# How a Nanobody Meets a Zinc- or Iron-Chelating Domain Protein

A tryptophan is the most distinctive residue of this site: a broad aromatic surface on a helix, with greasy side chains nearby and acidic ones around them. The target is a zinc- or iron-chelating domain-containing protein from Bradyrhizobium, and the sequence shown may be one domain of it. The binder is a nanobody. Every structure and every outcome below is computed; nothing here has been measured.

Target sequence: MGTSDERQCGDCTLCCKVMAIEALAKPVGRWCTHCKPGRGCAIYAGRPAECEAFTCLWLADGLLDQRWKPSRSKLVVTTSEDGVEIRCDPGSPNAWRREPYAAEIRAWAEEGERNDMTVVVIIGQRMILVTPEHEFDLGIIGPDERIVRELDGTKVVGATVVRATELDATSDVGGARSTG

Starting nanobody: EVQLQASGGGFVQPGGSLRLSCAASGYTRGTFAMGWFRQAPGKEREFVSAIRFFLGPKTYYADSVKGRFTISRDNSKNTVYLQMNSLRAEDTATYYCAPVDVRTLRVAVEDYDYWGQGTQVTVSS

Here is the predicted structure of the unmutated complex.
């Protein structure tokens, strides 16, 4: 058993740009003031709890190969309650459309449709829902907004944006599907 | 709300086979893997097998069942199966299905109210 196979961030700092950090009032898409891009976090040992708890999927999952390391791909892959989020460096907004990433994202969209999981590309605050047949560019999505899919069987035929409070109160109509 | 229904248990002689099924009534969003755990009387629950079905399928097995048990999923149904072959007395337990955290091979959600009663497998001469 090789104890030296553990992945580490090394010189990768992209999450310090693409992720919001509430404790530091750092918005998505802007470098954290404590980050030296390409070199690391100056306060790593004392970083906020939300940074300490965060692990990108490349670091955590052996199925994403070395091409997916965020410093190389310009993509930070994370998981959410609804599926997978691909957070693209706003400075390289087309990175997710280049191979091999485009092909793998399409494959994930096919898996997602079969499994009621979403695939979302996020560029700053802009969100694109990716399905096997469509890309639904939803524009800027605020923190109190949610994506609601319109389904025909398992296929996503539309997508809209609603306030999250409306889903909690009335989400049994036209919203996210439950296979219950 | 999500309810998971394990079924397919029974009495079987050593060397026999059973197929367990896990059906979900509802969907556990954010769960990329489902699997099986088992608990014999007086013992702690232990991991048996899991299947990851998003971001590339992968199967996981406890060493004690590898080569004898096969986990699978019907993609058109929200149903996971455990084919158990070459059953042994030590496989006797109540089998439960649950969402799995594949990094730790532990249950992803510790909420027995949603798991149901499990299904009994008894391997006896």

Numbering runs sequentially along each chain, so it may differ from antibody schemes. The tryptophan is target Trp108. Near it lie target Val84 and Met117, while Glu81, Asp82, Asp61 and Glu111 supply negative charge. Each step below tests one or more replacements on the running best, which at first is the starting nanobody.

## The tip of CDR2 and the edge of CDR1

What happens when p.Phe53Ile/p.Arg103Ile puts isoleucine in both CDR2 and CDR3? In the nanobody, Phe53 rests against target Asn115 and hydrogen-bonds to it through its backbone, while Arg103 only grazes Ala60. The pair is a poorer predicted binder, and the running best stays. The model gives no reliable pose, so new contacts cannot be read. One replacement removes an aromatic ring and the other a positive charge; either loss could matter, and the step cannot separate them.

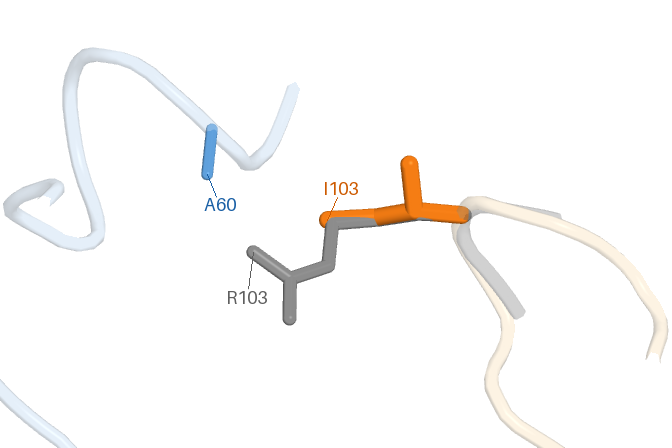
Close-up of p.Arg103Ile laid onto the earlier pose near target Ala60, with the old side chain gray, the new one orange and the target residue blue. Here and below, any dashes link polar atoms that lie close in one sampled model; the text follows the consensus of the predictions, so the two can differ.

Does a larger aromatic suit the tryptophan's neighborhood? The step is p.Gly30Gln/p.Phe54Trp. Gly30, in CDR1, lightly touches target Ser80, Glu81 and Met117; Phe54, in CDR2, lies against Gly83, Val84, Trp108, Glu111, Gly112 and Met117. The calculation disfavors the pair, which is not carried forward. Its pose is too uncertain to interpret. Both new side chains are bulkier than the old ones, so crowding is a possible cause, at one position or both.

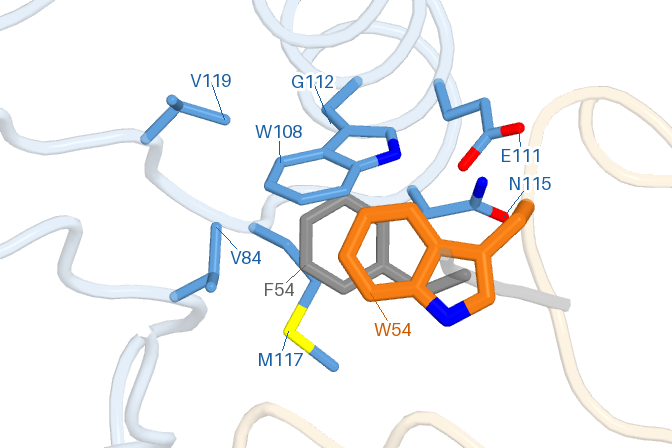
Close-up of p.Phe54Trp laid onto the earlier pose, with target Val84, Trp108, Glu111 and Met117 among the residues drawn.

Can CDR1 do without a charge at position 29? Here p.Arg29Leu acts alone, replacing an arginine that rests against target Glu81. Predicted binding is weaker, and Arg29 stays. No dependable pose emerges for the leucine. A likely reason is that an uncharged side chain offers little to the acidic pair Glu81 and Asp82.

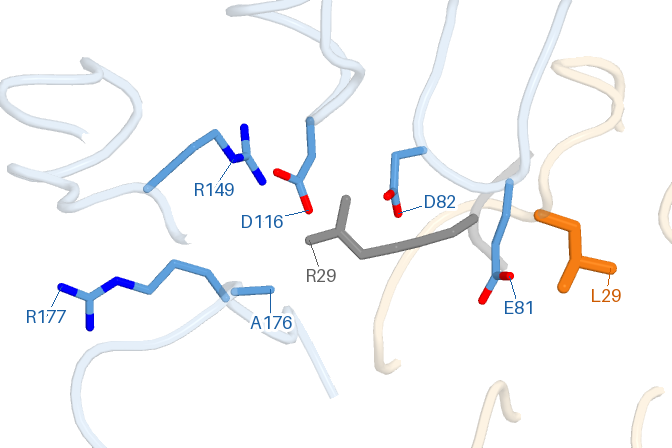
Close-up of p.Arg29Leu laid onto the earlier pose, with target Glu81, Asp82 and Arg149 among the residues drawn.

## Across the three loops

What if CDR1 and CDR2 change together, through p.Thr28Arg/p.Arg29Lys/p.Leu55Val/p.Pro57Val? Thr28 has no steady target contact, and Arg29 rests against Glu81. Leu55 lies on Val84 and Trp108 and hydrogen-bonds to Glu111 through its backbone; Pro57 just reaches Glu111. The combination is a better predicted binder and becomes the running best. Lys29 now forms a salt bridge with target Asp82, although the like charge of Arg149 is close. Val55 keeps Val84 and Trp108 and adds Leu57, but its backbone bond is no longer seen. Arg28 and Val57 show no steady contact. The new charge pairing may help, though the four replacements share the credit.

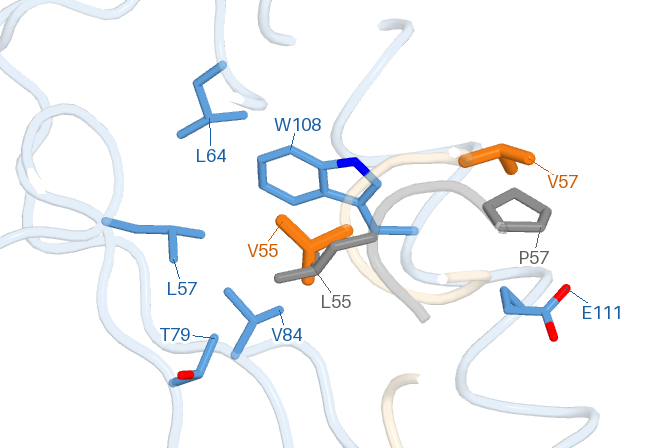
Close-up of p.Leu55Val and p.Pro57Val, with target Leu57, Val84, Trp108 and Glu111 among the residues drawn.

What does one added hydroxyl do in p.Phe32Tyr/p.Val102Ile? In CDR1, Phe32 lies against target Thr79, Gly83 and Met117; in CDR3, Val102 has no steady contact. The calculation favors the pair, and both replacements are carried forward. Tyr32 keeps all three of the phenylalanine's contacts, and its side chain also hydrogen-bonds to the backbone of Ser80 and Gly83. Ile102 lightly meets Leu57 and Thr79. The tyrosine's polar group is the likelier source of the gain, but the step does not isolate it.

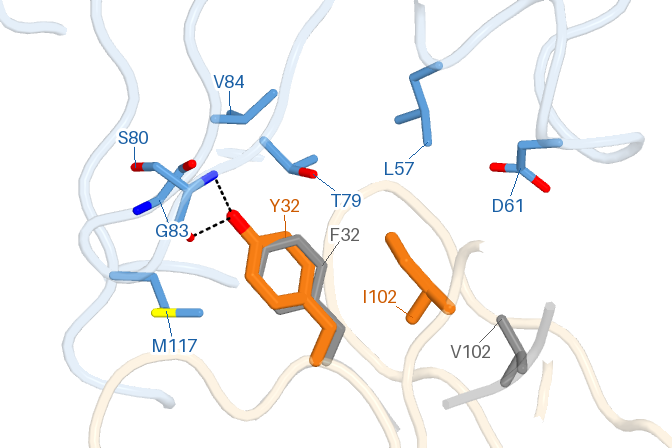
Close-up of p.Phe32Tyr and p.Val102Ile, with target Leu57, Thr79, Ser80, Gly83 and Met117 among the residues drawn.

## Against the tryptophan

How does the interface respond to p.Thr31Ser/p.Arg52Leu/p.Phe54Asp/p.Gly56Ala? Thr31 brushes target Met117. Arg52 holds a salt bridge with Asp61 and rests on Leu63. Phe54 covers Val84, Trp108, Met117 and their neighbors, now including Val119, and Gly56 hydrogen-bonds to Glu111 through its backbone. Affinity is expected to fall sharply, so the running best remains. The pose is not trustworthy. Aspartate brings a negative charge to a greasy area near Glu111, a plausible problem, but the blame may be shared among the four.

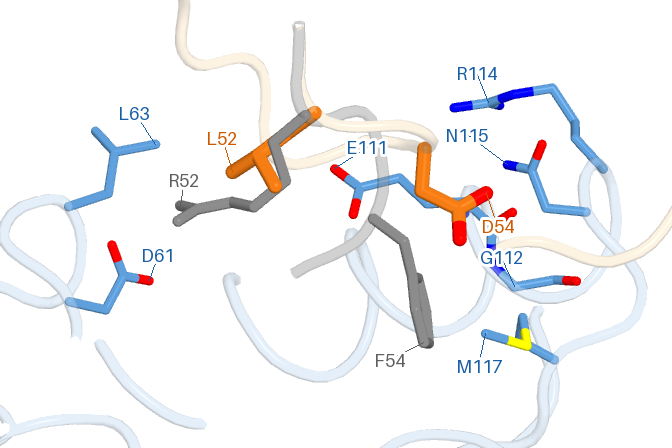
Close-up of p.Phe54Asp and p.Arg52Leu laid onto the earlier pose, with target Asp61, Leu63, Glu111 and Met117 among the residues drawn.

Would a polar but uncharged side chain serve at position 54? Only p.Phe54Gln is tested, against the same broad contact with Val84, Trp108, Glu111 and Met117. It is a far poorer predicted binder, and Phe54 is kept. Again the modelled placement is unreliable. Glutamine has neither the ring nor the greasy character of phenylalanine, which probably explains the result, and here no other replacement clouds the reading.

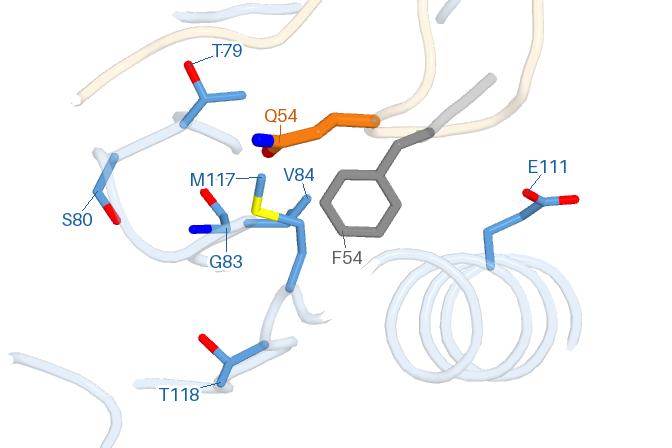
Close-up of p.Phe54Gln, with target Thr79, Gly83, Val84, Glu111 and Met117 among the residues drawn.

## The strand beside CDR1

What follows if two CDR1 positions return to their starting residues, as p.Arg28Thr/p.Tyr32Phe? Arg28 has no steady contact, whereas Tyr32 rests on target Thr79, Gly83 and Met117 and bonds to the backbone of Ser80 and Gly83. Predicted binding is much weaker, and neither reversal is kept. Phe32 still meets Thr79 and Met117, but the hydrogen bonds are gone, as is the contact between Lys29 and Glu81. Losing the tyrosine's polar group fits the decline, though Arg28 changes too.

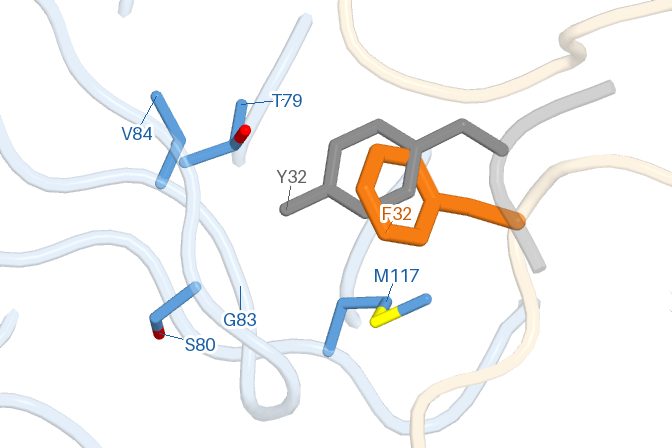
Close-up of p.Tyr32Phe, with target Thr79, Ser80, Gly83, Val84 and Met117 drawn.

Can new CDR2 shapes accompany phenylalanine at position 32? The step is p.Tyr32Phe/p.Phe53Trp/p.Val55Leu/p.Val57Pro. Tyr32 has the contacts just described, and Phe53 rests on target Asn115. Val55 covers Leu57, Val84 and Trp108, with a backbone bond to Glu111; Val57 skims Leu63. The calculation strongly disfavors the set, so the running best is unchanged. Phe32 loses the tyrosine's hydrogen bonds, Trp53 makes only light contact with Glu111 and Asn115, and Leu55 gives up Leu57. Pro57 touches Leu63 as lightly as before. Elsewhere, Lys29 loses Glu81 and Arg73 loses its bond to Asn115. The lost polar contacts may contribute, but no single replacement can be blamed.

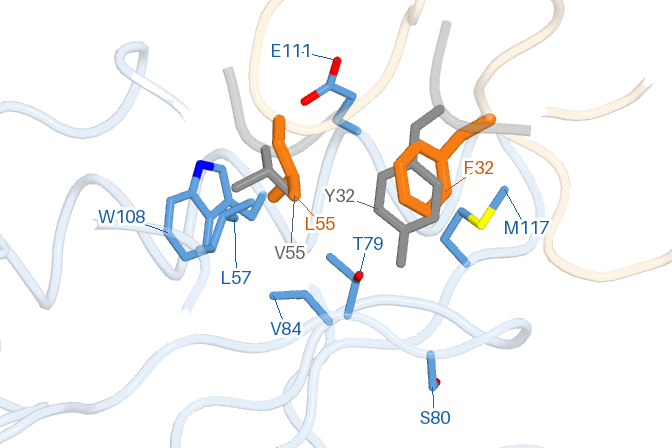
Close-up of p.Val55Leu and p.Tyr32Phe, with target Leu57, Ser80, Val84, Trp108 and Met117 among the residues drawn.

Is a hydroxyl enough at position 32 without the ring? In p.Gly30Pro/p.Tyr32Ser, Gly30 starts with a backbone-to-backbone hydrogen bond to target Glu81, and Tyr32 with its contacts along the same strand. The pair is expected to reduce affinity greatly and is dropped. Its pose cannot be relied on. Serine keeps a hydroxyl but loses the aromatic bulk, a probable cost; proline's stiffness may add to it.

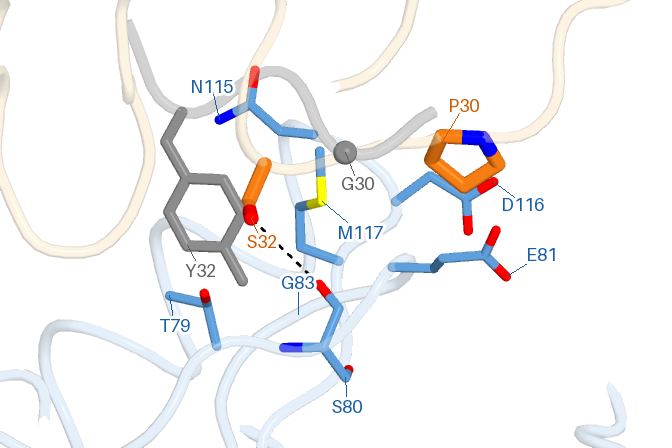
Close-up of p.Tyr32Ser and p.Gly30Pro, with target Thr79, Ser80, Glu81, Gly83 and Met117 among the residues drawn.

## CDR2 between helix and loop

Do positive charges in CDR2 suit the acidic surroundings? The replacements are p.Phe53Arg/p.Val55Lys. Phe53 rests against target Asn115, and Val55 against Leu57, Val84 and Trp108, with its backbone bonded to Glu111. This is a far poorer predicted binder, and the running best holds. No firm pose is available. Lysine puts a charge where valine meets greasy side chains, a likely mismatch, but Arg53 may contribute as well.

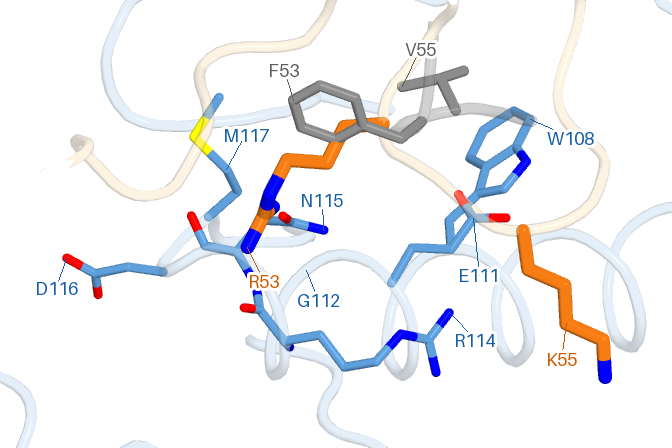
Close-up of p.Val55Lys and p.Phe53Arg laid onto the earlier pose, with target Trp108, Glu111, Arg114 and Asn115 among the residues drawn.

What if the charge at position 52 is reversed, within p.Arg52Asp/p.Val55Leu/p.Gly56Ala/p.Lys58Arg? Arg52 pairs with target Asp61 and rests on Leu63, where Lys58 also lies. Val55 covers Leu57, Val84 and Trp108, and both it and Gly56 make backbone bonds to Glu111. Predicted binding is much weaker; all four are set aside. The pose shifts. Asp52 and Ala56 only skim Leu63, while Leu55 loses Val84 and moves its backbone bond to Trp108. Arg58 bonds to the backbone of Gly62. Phe53 trades Asn115 for Glu111, Phe54 loses Gly83 and Val119, and Arg73 gains a salt bridge with Glu111. Like charges at Asp52 and target Asp61 offer one likely reason among several.

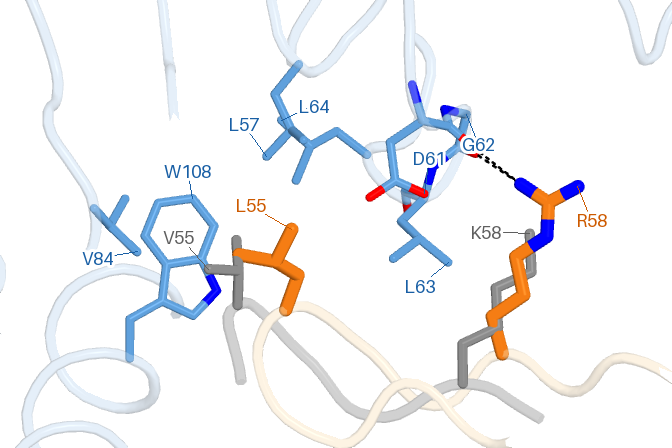
Close-up of p.Val55Leu and p.Lys58Arg, with target Leu57, Gly62, Leu63, Val84 and Trp108 among the residues drawn.

How much change does CDR1 accept in p.Gly30Phe/p.Thr31Arg/p.Tyr32Phe/p.Val57Pro? Gly30 has its backbone bond to target Glu81, Thr31 brushes Met117, Tyr32 holds the strand as before, and Val57 skims Leu63. The calculation disfavors the group by a wide margin, and none is retained. The pose is too doubtful to show new contacts. A large ring replacing glycine may crowd the strand, but the other three replacements leave that unproven.

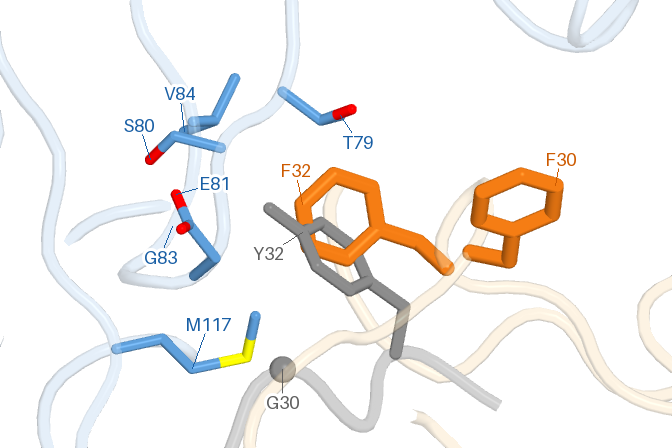
Close-up of p.Tyr32Phe and p.Gly30Phe, with target Thr79, Ser80, Glu81, Gly83 and Met117 among the residues drawn.

Does one extra carbon at position 57 matter? In p.Val57Ile, the old valine only skims target Leu63. Predicted binding is essentially unchanged, so Val57 remains in the running best. Ile57 skims Leu63 and Glu111. The two side chains are alike in greasiness and close in size, which fits the flat result.

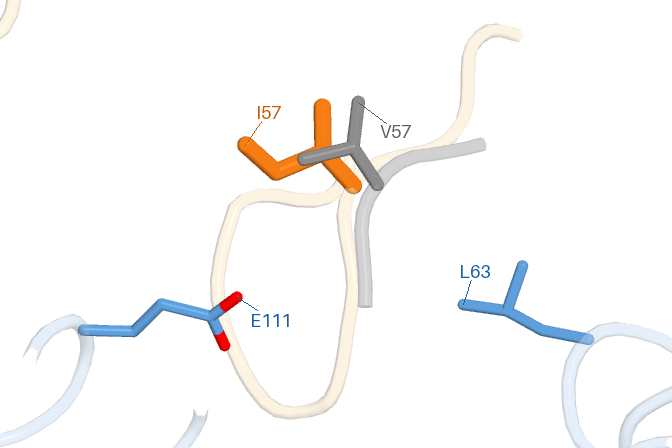
Close-up of p.Val57Ile, with target Leu63 and Glu111 drawn.

## The loop at Asp61 and Leu63

Can a greasy side chain without a ring replace Phe54? The step is p.Phe54Leu/p.Lys58Asn. Phe54 covers target Val84, Trp108, Glu111, Met117 and their neighbors, and Lys58 lies on Leu63. Affinity is expected to drop heavily, and both old residues stay. The model offers no credible pose. Leucine is greasy but not aromatic, and asparagine is shorter and uncharged; either loss may count.

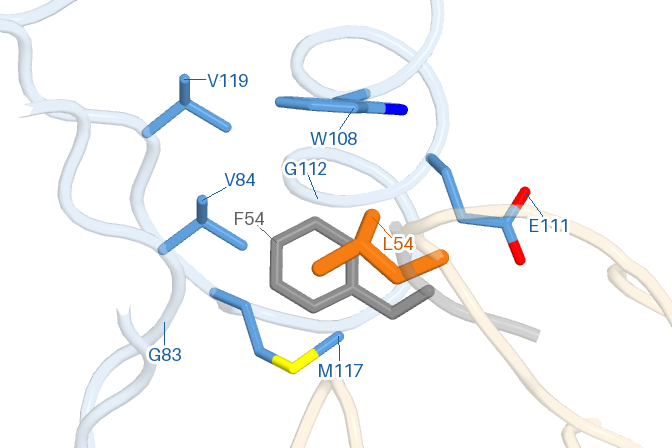
Close-up of p.Phe54Leu, with target Gly83, Val84, Trp108, Glu111 and Met117 among the residues drawn.

What becomes of the Asp61 contact with p.Arg52His? Arg52 has a salt bridge with that target residue and rests on Leu63. The single replacement is a better predicted binder, and His52 enters the running best. It keeps Leu63 but not the salt bridge. Tyr27 gains contact with Asn115, including a backbone hydrogen bond, and Phe53 moves from Asn115 to Glu111. Lys29 loses Glu81, and Phe54 loses Gly83. Contacts are both won and lost, so they do not fully explain the gain.

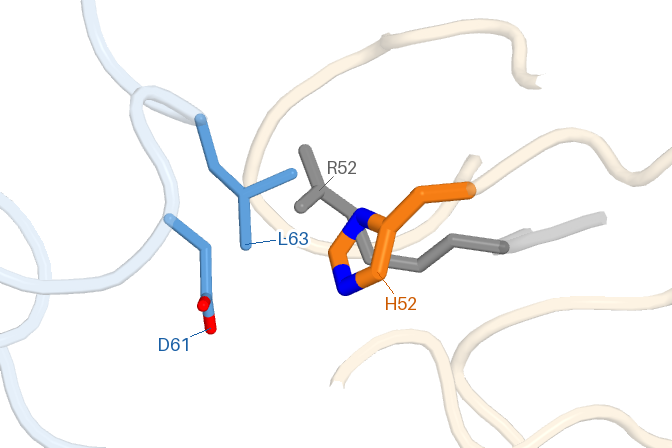
Close-up of p.Arg52His, with target Asp61 and Leu63 drawn.

And if arginine returns, in p.Thr31Ile/p.His52Arg? Thr31 brushes target Met117, and His52 rests on Leu63. The pair is a far poorer predicted binder, leaving His52 in place. Arg52 regains its salt bridge with Asp61 and keeps Leu63, and Ile31 still brushes Met117. Phe54 gains Gly83 and Val84, and Arg103 gains Ala60, yet Tyr27 loses Asn115 and Lys29 loses its packing on Asp82. The recovered salt bridge evidently does not make up for the rest, though Ile31 may share the blame.

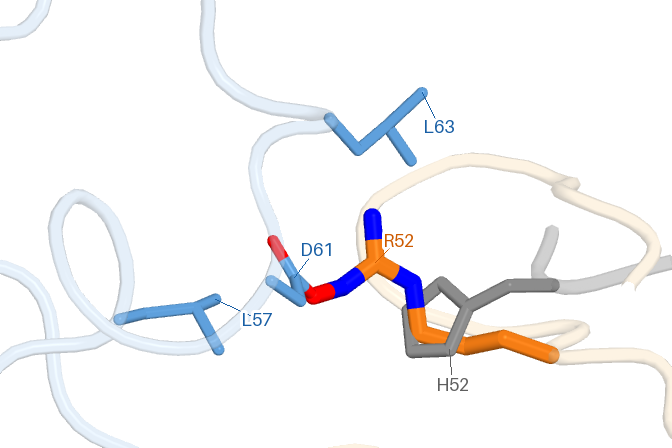
Close-up of p.His52Arg, with target Leu57, Asp61 and Leu63 drawn.

The overall best is therefore the design carrying p.Thr28Arg/p.Arg29Lys/p.Phe32Tyr/p.Arg52His/p.Leu55Val/p.Pro57Val/p.Val102Ile. It is a far better predicted binder than the start, with moderate confidence in its modelled interface.

Final nanobody: EVQLQASGGGFVQPGGSLRLSCAASGYRKGTYAMGWFRQAPGKEREFVSAIHFFVGVKTYYADSVKGRFTISRDNSKNTVYLQMNSLRAEDTATYYCAPVDIRTLRVAVEDYDYWGQGTQVTVSS

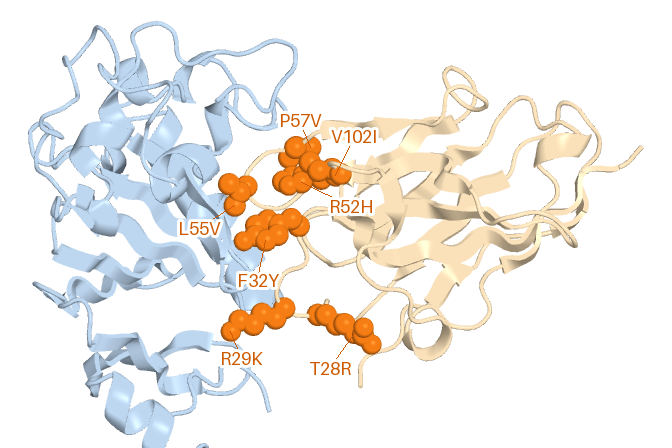
The whole final complex, with the target pale blue, the nanobody pale orange and the side chains that differ from the start as orange spheres.

## What this target wants from a binder

The predictions favor an aromatic, greasy center. Phe54 lies against target Trp108 and Met117, and glutamine alone is enough to weaken predicted binding greatly. Tryptophan, aspartate and leucine also fare worse there, but always with other replacements. Beside it, Val55 suits Leu57, Val84 and Trp108; lysine and leucine appear only in combinations that do worse.

At position 32, the predictions favor a ring with a hydroxyl, which reaches Thr79, Met117 and the backbone of Ser80 and Gly83. Phenylalanine and serine each appear in weaker combinations, so the pattern is consistent but never isolated. Position 29 wants a positive charge facing Asp82: leucine alone does worse. Gly30 is best left small, as far as mixed steps can show.

Around Asp61 and Leu63, His52 is favored over arginine when tested alone, so a salt bridge is not automatically an advantage. In the final model, Arg103 pairs with Asp61, Lys58 bonds to its backbone, and Arg73 pairs with Glu111. Position 57 tolerates valine or isoleucine equally. What the predictions advise against is polarity in place of Phe54 and loss of charge at position 29; less certainly, they also caution against charge at position 55 and bulk at position 30.